Our starting design was a 68-residue minibinder with two helices, and it had no reliably predicted way of sitting on its target, a SPOR domain-containing protein from Sterolibacteriaceae. Every structure and binding outcome here was computed, and none was measured.

The target sequence: MPAADAGGQWVVQLGAYKEAANVKLLLSKLKGVNVPAYVEKYDSPQGTRTRVRAGPFATQEAAEKARARIKIIGVDGPVAPK

The starting binder: NNGGFPFDYSSEEFQSLVLDYKFSMSAIEEAFKKGKISARQARRQYRALLRQFKREFRAYKAAKKKKQ

Predicted structure:
Amino acid sequence: MPAADAGGQWVVQLGAYKEAANVKLLLSKLKGVNVPAYVEKYDSPQGTRTRVRAGPFATQEAAEKARARIKIIGVDGPVAPK
Amino acid sequence: NNGGFPFDYSSEEFQSLVLDYKFSMSAIEEAFKKGKISARQARRQYRALLRQFKREFRAYKAAKKKKQ
């Protein structure tokens, strides 16, 4: 199947944040530029953090376009397979 | 991350450390300008936030060294 297959295979990695209020703010900003996002909590030596990723996107090209929109709100990160 | 050391402190994790600090600083300043906290309270919160940032930055640097 082409890389554009509907599975959602690409994300933009936007970091892992300690403060829940700041995660909520970041998610709100992403919504303001029409970028879908999800979160995943994990433990680190400094405590629980919340990972924020844009996507999933069906193609790498869609993820790169989303990354450009994300830069508008002052945030960046690498495109990677989910 | 439990006892191993493949700690992915990428540039996005450094960004998140800085953005947590930046957003929290702005919140303190806004609260002071709006009269929600006194100048004394704002100074205490700035100092506490700076100490927290320094701790997290040192932890980030230590994790980056071990990853190399």

The first variant changed the binder's Asp20 to Gly, in helix 1, where no contacts could yet be assigned. Carrying this change, the binder formed a far stronger predicted interaction. It settled with Gly20 just brushing target Gly15, Ala16 and Tyr17, so removing a charged side chain probably let the helix approach. This became the reference, the best design so far, on which the next changes were made.

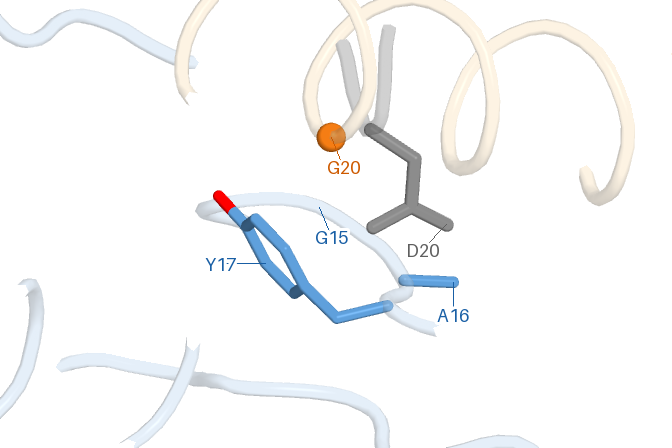
Asp20 to Gly near target Gly15, Ala16 and Tyr17, with the old residue gray, the new orange and the target's blue. Each close-up shows one of several predicted models, with close polar atoms joined by dashes; only those that persist from model to model count as bonds in the text.

Next, Phe14 went to Gly and Gln15 to Arg, both in helix 1 and neither in steady contact with the target. Predicted binding was stronger. Arg15 hydrogen-bonded to target Gln13, while binder Glu12 gained packing there and salt bridges to target Arg51 and Arg53. Gly14 made no lasting contact, but the two effects were not separated. Both changes entered the reference.

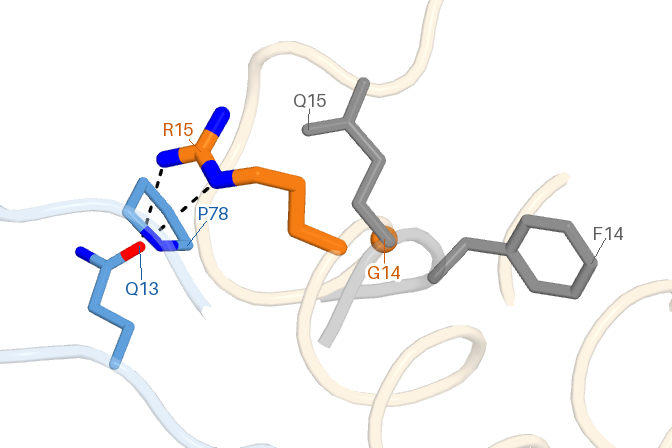
Gln15 to Arg and Phe14 to Gly, with target Gln13 and Pro78.

Then Arg15, the partner of target Gln13, went to Glu, and helix 2's Glu56, which rested against target Gln46, went to Phe. Against the reference, this variant was predicted to bind far more weakly. It had no dependable pose, perhaps partly because of the charge reversal near binder Glu12.

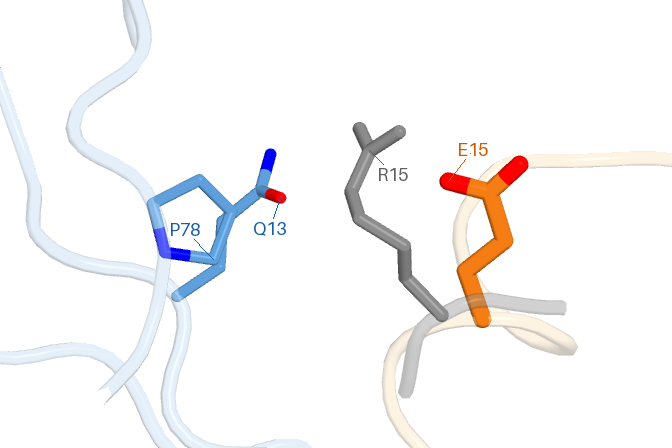
Arg15 to Glu, overlaid on the earlier pose, with target Gln13 and Pro78.

Another variant changed Glu13 to Asp and Ser24 to His, where there had been a salt bridge to target Arg49 and a hydrogen bond to target Asn22, respectively. The modelled interaction was far weaker, and its geometry uncertain. A shorter acid and a bulkier ring may have suited those polar partners poorly.

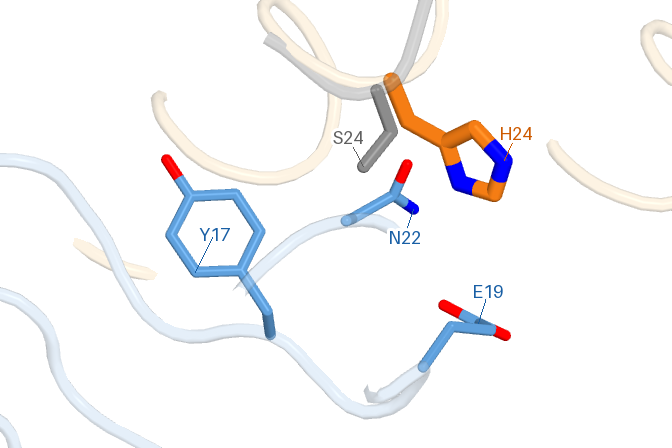
Ser24 to His, with target Tyr17, Glu19 and Asn22.

Four changes came together: Leu19 to Phe, Gly20 to Tyr, Phe23 to Leu and Glu56 to Lys. Beside the close approach at Gly20, Leu19 had lain against target Leu14, Gly15 and Gly77, and Phe23 against target Tyr17, Leu25, Leu26, Lys29 and Val75. Glu56 had touched target Gln46. Computed binding was far weaker, with no clear placement, possibly because the new rings crowded the interface.

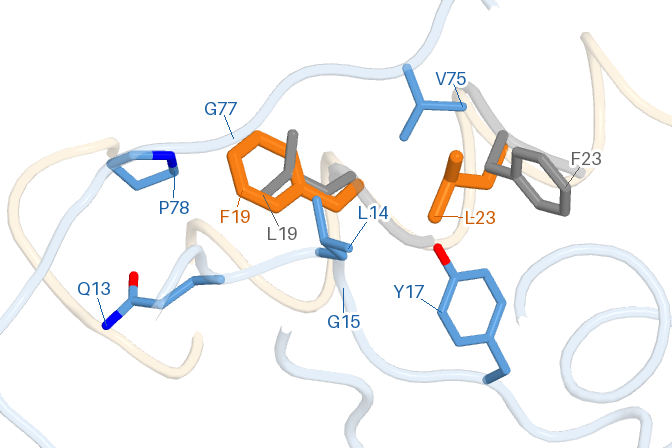
Leu19 to Phe and Phe23 to Leu, overlaid near target Leu14, Gly15, Tyr17 and Val75.

The next variant changed Leu17 to Asp, Gly20 to Met, Arg55 to Tyr and Ala59 to Ser. In that order, the old residues had touched target Arg49, grazed its strand, sat near its like-charged Lys18 and touched its Gln46. The variant was predicted to bind far more weakly. Asp17 formed a salt bridge with target Arg49 and Met20 met target Tyr17, Asn22 and Leu26, but the pose shifted, costing binder Glu12 and Glu13 salt bridges. Neither new helix 2 residue held a contact. Methionine's bulk may have displaced helix 1.

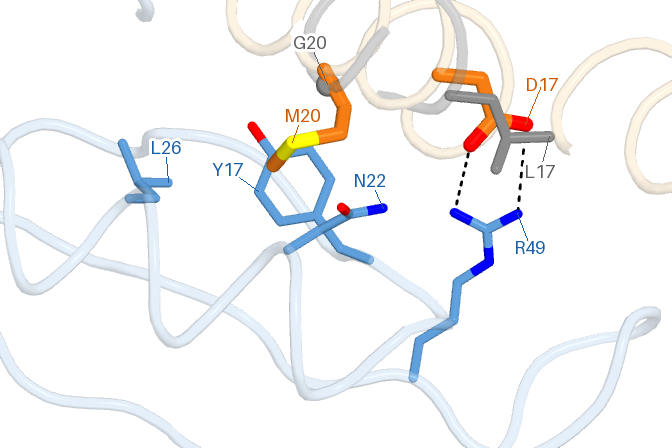
Gly20 to Met and Leu17 to Asp, with target Tyr17, Asn22, Leu26 and Arg49.

Phe23 to Leu was then tried alone, replacing the ring on the largely hydrophobic patch around target Tyr17 and Leu26. This binder's predicted interaction was far weaker. Leu23 touched target Asn22, Leu25, Leu26 and Lys29, but missed Tyr17 and Val75. The pose moved, gaining hydrogen bonds to target Ala16 and Asn22, which apparently did not repay the lost packing and the lost salt bridges to target Arg49 and Arg53.

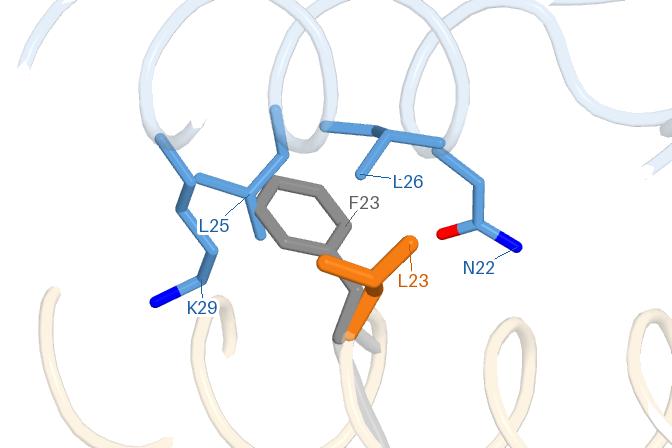
Phe23 to Leu, with target Asn22, Leu25, Leu26 and Lys29.

Then came Leu19 to Phe and Phe23 to Ser at the hydrophobic contacts, Glu30 to Ala at a salt bridge with target Lys29, and Glu56 to His beside target Gln46. Modelled binding was far weaker, and no trustworthy pose emerged. Serine probably could not cover the patch, though any of the changes could have contributed.

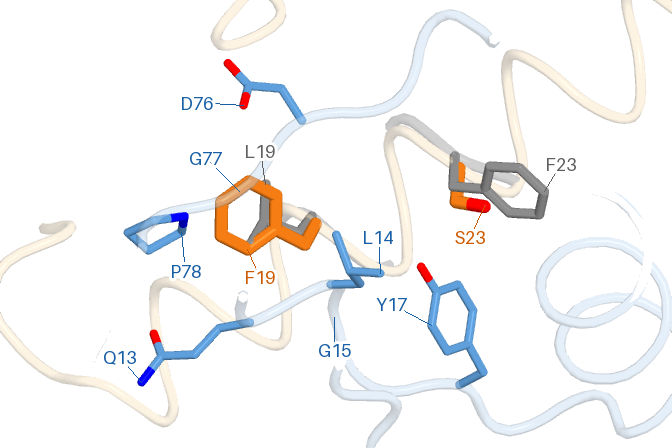
Phe23 to Ser and Leu19 to Phe, overlaid near target Leu14, Gly15, Tyr17 and Gly77.

Leu19 to Met, by itself, replaced the side chain lying on target Leu14, Gly15 and Gly77. The variant was expected to bind far more weakly than the reference. Met19 contacted target Gln13, Leu14, Gly15 and Pro78, and binder Glu13 lost its salt bridge to target Arg49. These differences hardly explain so large a drop.

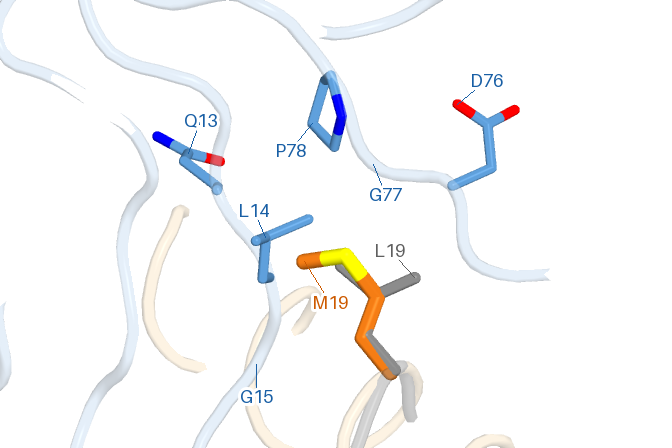
Leu19 to Met, with target Gln13, Leu14, Gly15 and Pro78.

Next, Gly20 went back to Asp beside the target strand, and Ala27, which had lightly touched target Asn22 and Leu25, went to Phe. The computed interaction was far weaker. As at the start, aspartate at position 20 came with an unsettled pose, although the phenylalanine may also have interfered.

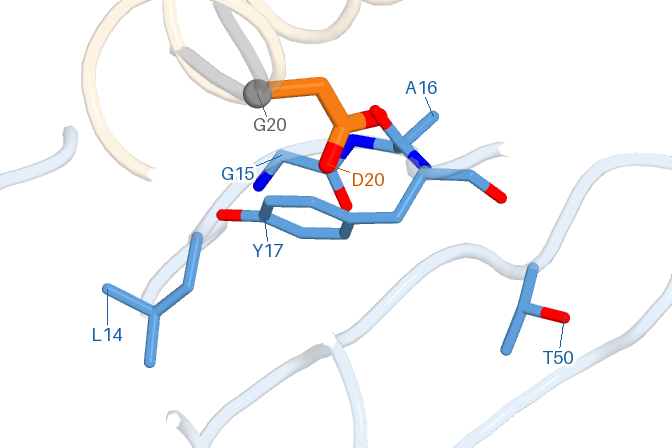
Gly20 to Asp, overlaid near target Gly15, Ala16 and Tyr17.

Gly20 to Tyr was then paired with Phe23 to Glu, altering the contacts with the target's strand and hydrophobic patch. Predicted binding was far weaker, without a reliable pose. The likely trouble was bulk in a tight space and charge on a greasy surface.

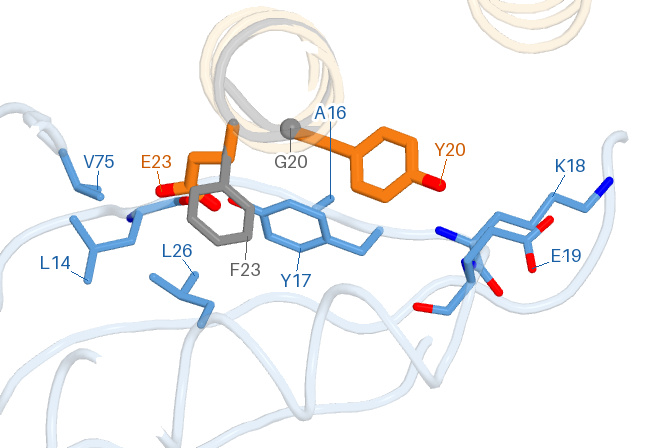
Phe23 to Glu and Gly20 to Tyr, overlaid near target Ala16, Tyr17, Leu26 and Val75.

Another variant combined Leu19 to Met and Phe23 to Leu, at the hydrophobic contacts, with Ser26 to Glu and Ala27 to Asn. Ser26 had lacked a steady partner, and Ala27 had grazed target Asn22 and Leu25. This variant was predicted to bind tighter, and it became the reference.

In a shifted pose, Met19 covered target Tyr17 and Val75, and Leu23 met target Tyr17, Asn22, Leu25, Leu26 and Lys29. Glu26 lay against target Leu25 and formed a salt bridge with its Lys29, while Asn27 hydrogen-bonded to the target's Ala21 backbone and Asn22. Binder Ser16, Gly20 and Ser24 gained hydrogen bonds, though salt bridges to target Arg49 and Arg53 were lost. Remember that Met19 and Leu23 had each fared far worse alone. They may have complemented each other, or the new polar contacts may have supported the shift.

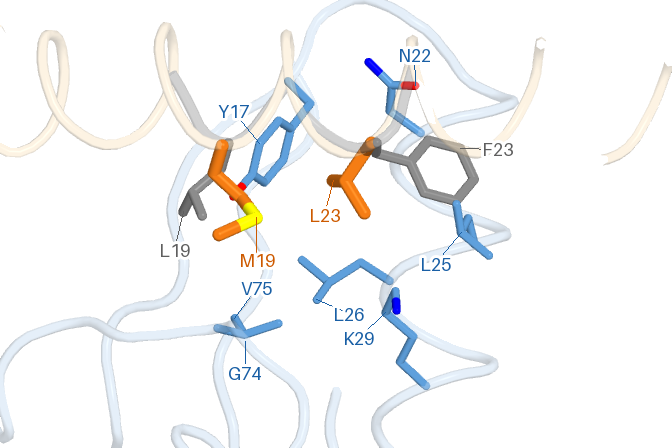
Phe23 to Leu and Leu19 to Met, with target Tyr17, Leu25, Leu26 and Val75.

From there, Ser16, which hydrogen-bonded to the backbone of target Ala16, went to Ala. Carrying alanine, the binder formed a far weaker predicted interaction. The new side chain touched target Gly15, Ala16 and Tyr17, binder Glu12 regained target Arg53, and binder Leu23 lost target Leu26. The hydroxyl had probably helped hold the helix in position.

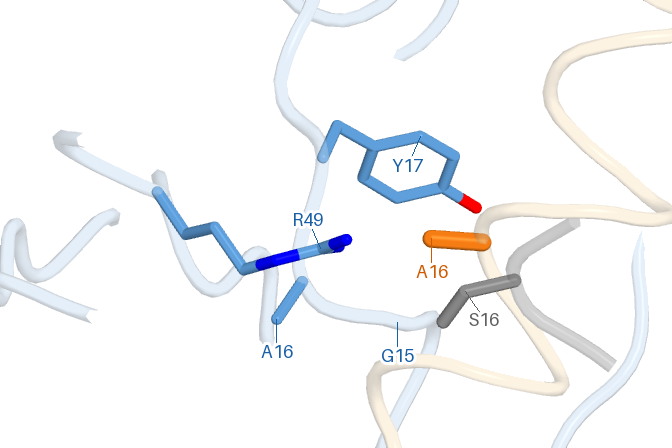
Ser16 to Ala, with target Gly15, Ala16 and Tyr17.

Over in helix 2, Gln52 went to Lys and Lys66 to Ala, neither having had a steady target partner. Computed binding was about the same. Lys52 formed a salt bridge with target Glu19, perhaps too exposed to add much, and Ala66 stayed unengaged. The reference was kept.

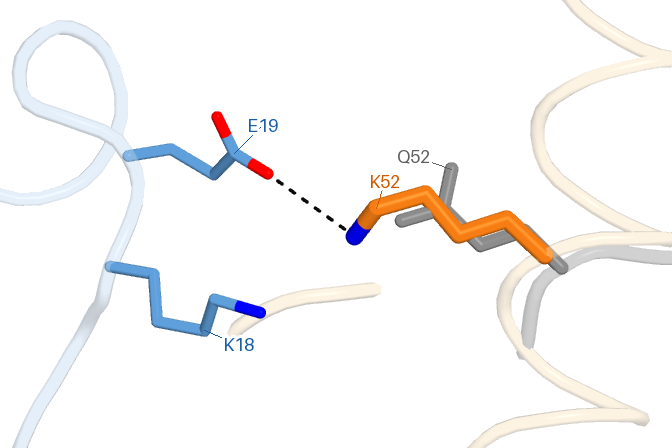
Gln52 to Lys, with target Lys18 and Glu19.

Back in helix 1, Glu12 went to Asn, Glu13 to Met, Leu23 to Lys and Ser24 to Glu. Glu12 had paired with target Arg51, Glu13 had been free, Leu23 had covered the patch, and Ser24 had hydrogen-bonded to target Asn22. The variant was predicted to bind far more weakly and could not be placed reliably. Removing a salt bridge and putting charges into close contacts were plausible causes.

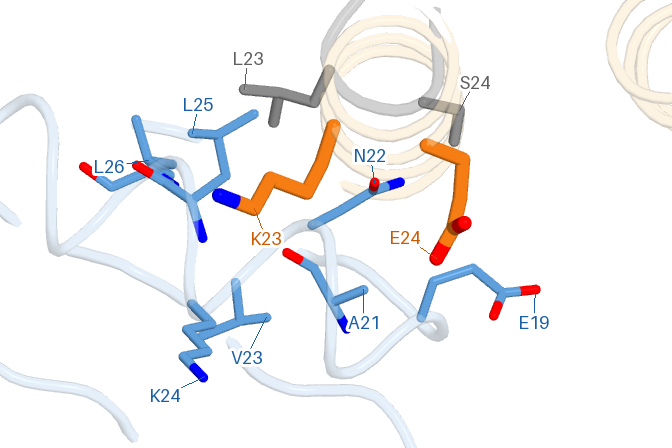
Leu23 to Lys and Ser24 to Glu, overlaid near target Asn22, Leu25 and Leu26.

Then Met19, on target Tyr17 and Val75, went to Gln, and Gly20, whose backbone hydrogen-bonded to target Asn22, went to Arg. The modelled interaction was far weaker, with no settled pose. Glutamine was probably too polar, arginine too large, or both.

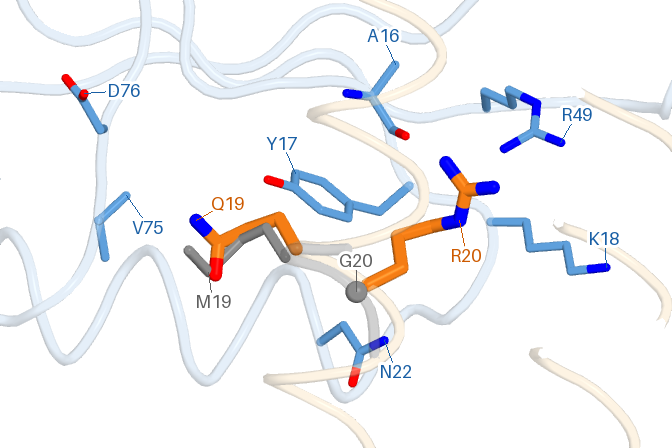
Met19 to Gln and Gly20 to Arg, overlaid near target Tyr17, Asn22 and Val75.

Glu12 to Asp shortened the partner of target Arg51, while Leu23 to Ile reshaped the side chain on the patch. Predicted binding after these changes was far weaker. Asp12 kept the salt bridge, but Ile23 missed target Tyr17 and Lys29, and binder Ser24 lost its backbone hydrogen bond to target Asn22. That suggests branching nearer the backbone fitted poorly, though the change was not isolated.

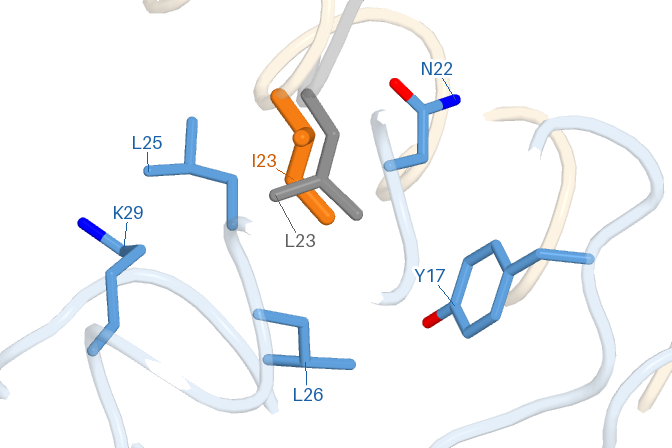
Leu23 to Ile, with target Tyr17, Asn22, Leu25, Leu26 and Lys29.

The best design overall therefore carried Phe14 to Gly, Gln15 to Arg, Leu19 to Met, Asp20 to Gly, Phe23 to Leu, Ser26 to Glu and Ala27 to Asn. Its interface was modelled with confidence, and its predicted binding was far stronger than at the start.

The final binder: NNGGFPFDYSSEEGRSLVMGYKLSMENIEEAFKKGKISARQARRQYRALLRQFKREFRAYKAAKKKKQ

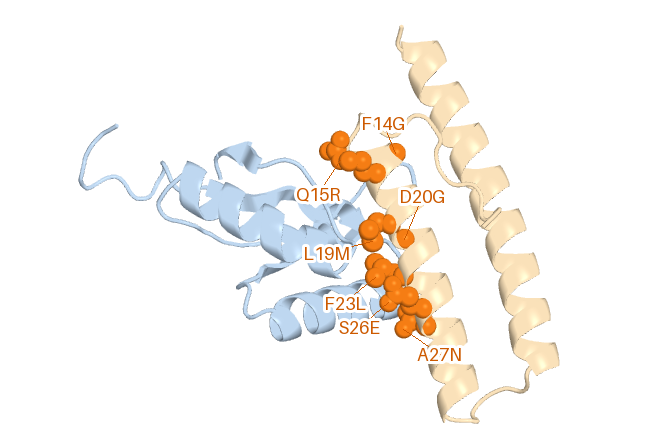
The final complex, with the target pale blue, the binder pale orange and side chains that differ from the start as orange spheres.

So what does this target want? The predictions favor a binder whose first helix carries the interface, with glycine at 20 for a close approach and serine at 16 to bond with the backbone of target Ala16. They favor hydrophobic side chains at 19 and 23 over target Tyr17, Leu25, Leu26 and Val75, with methionine and leucine preferred only as a pair alongside binder Glu26 and Asn27. Around that core, the favored design has acids at 12 and 26 for target Arg51 and Lys29, arginine at 15 against target Pro78, and neutral hydrogen-bonding residues at 24 and 27 for target Asn22. The predictions argue against bulk or charge at 20, polar residues at 23, losing the hydroxyl at 16, and assuming that similar hydrophobic side chains are interchangeable.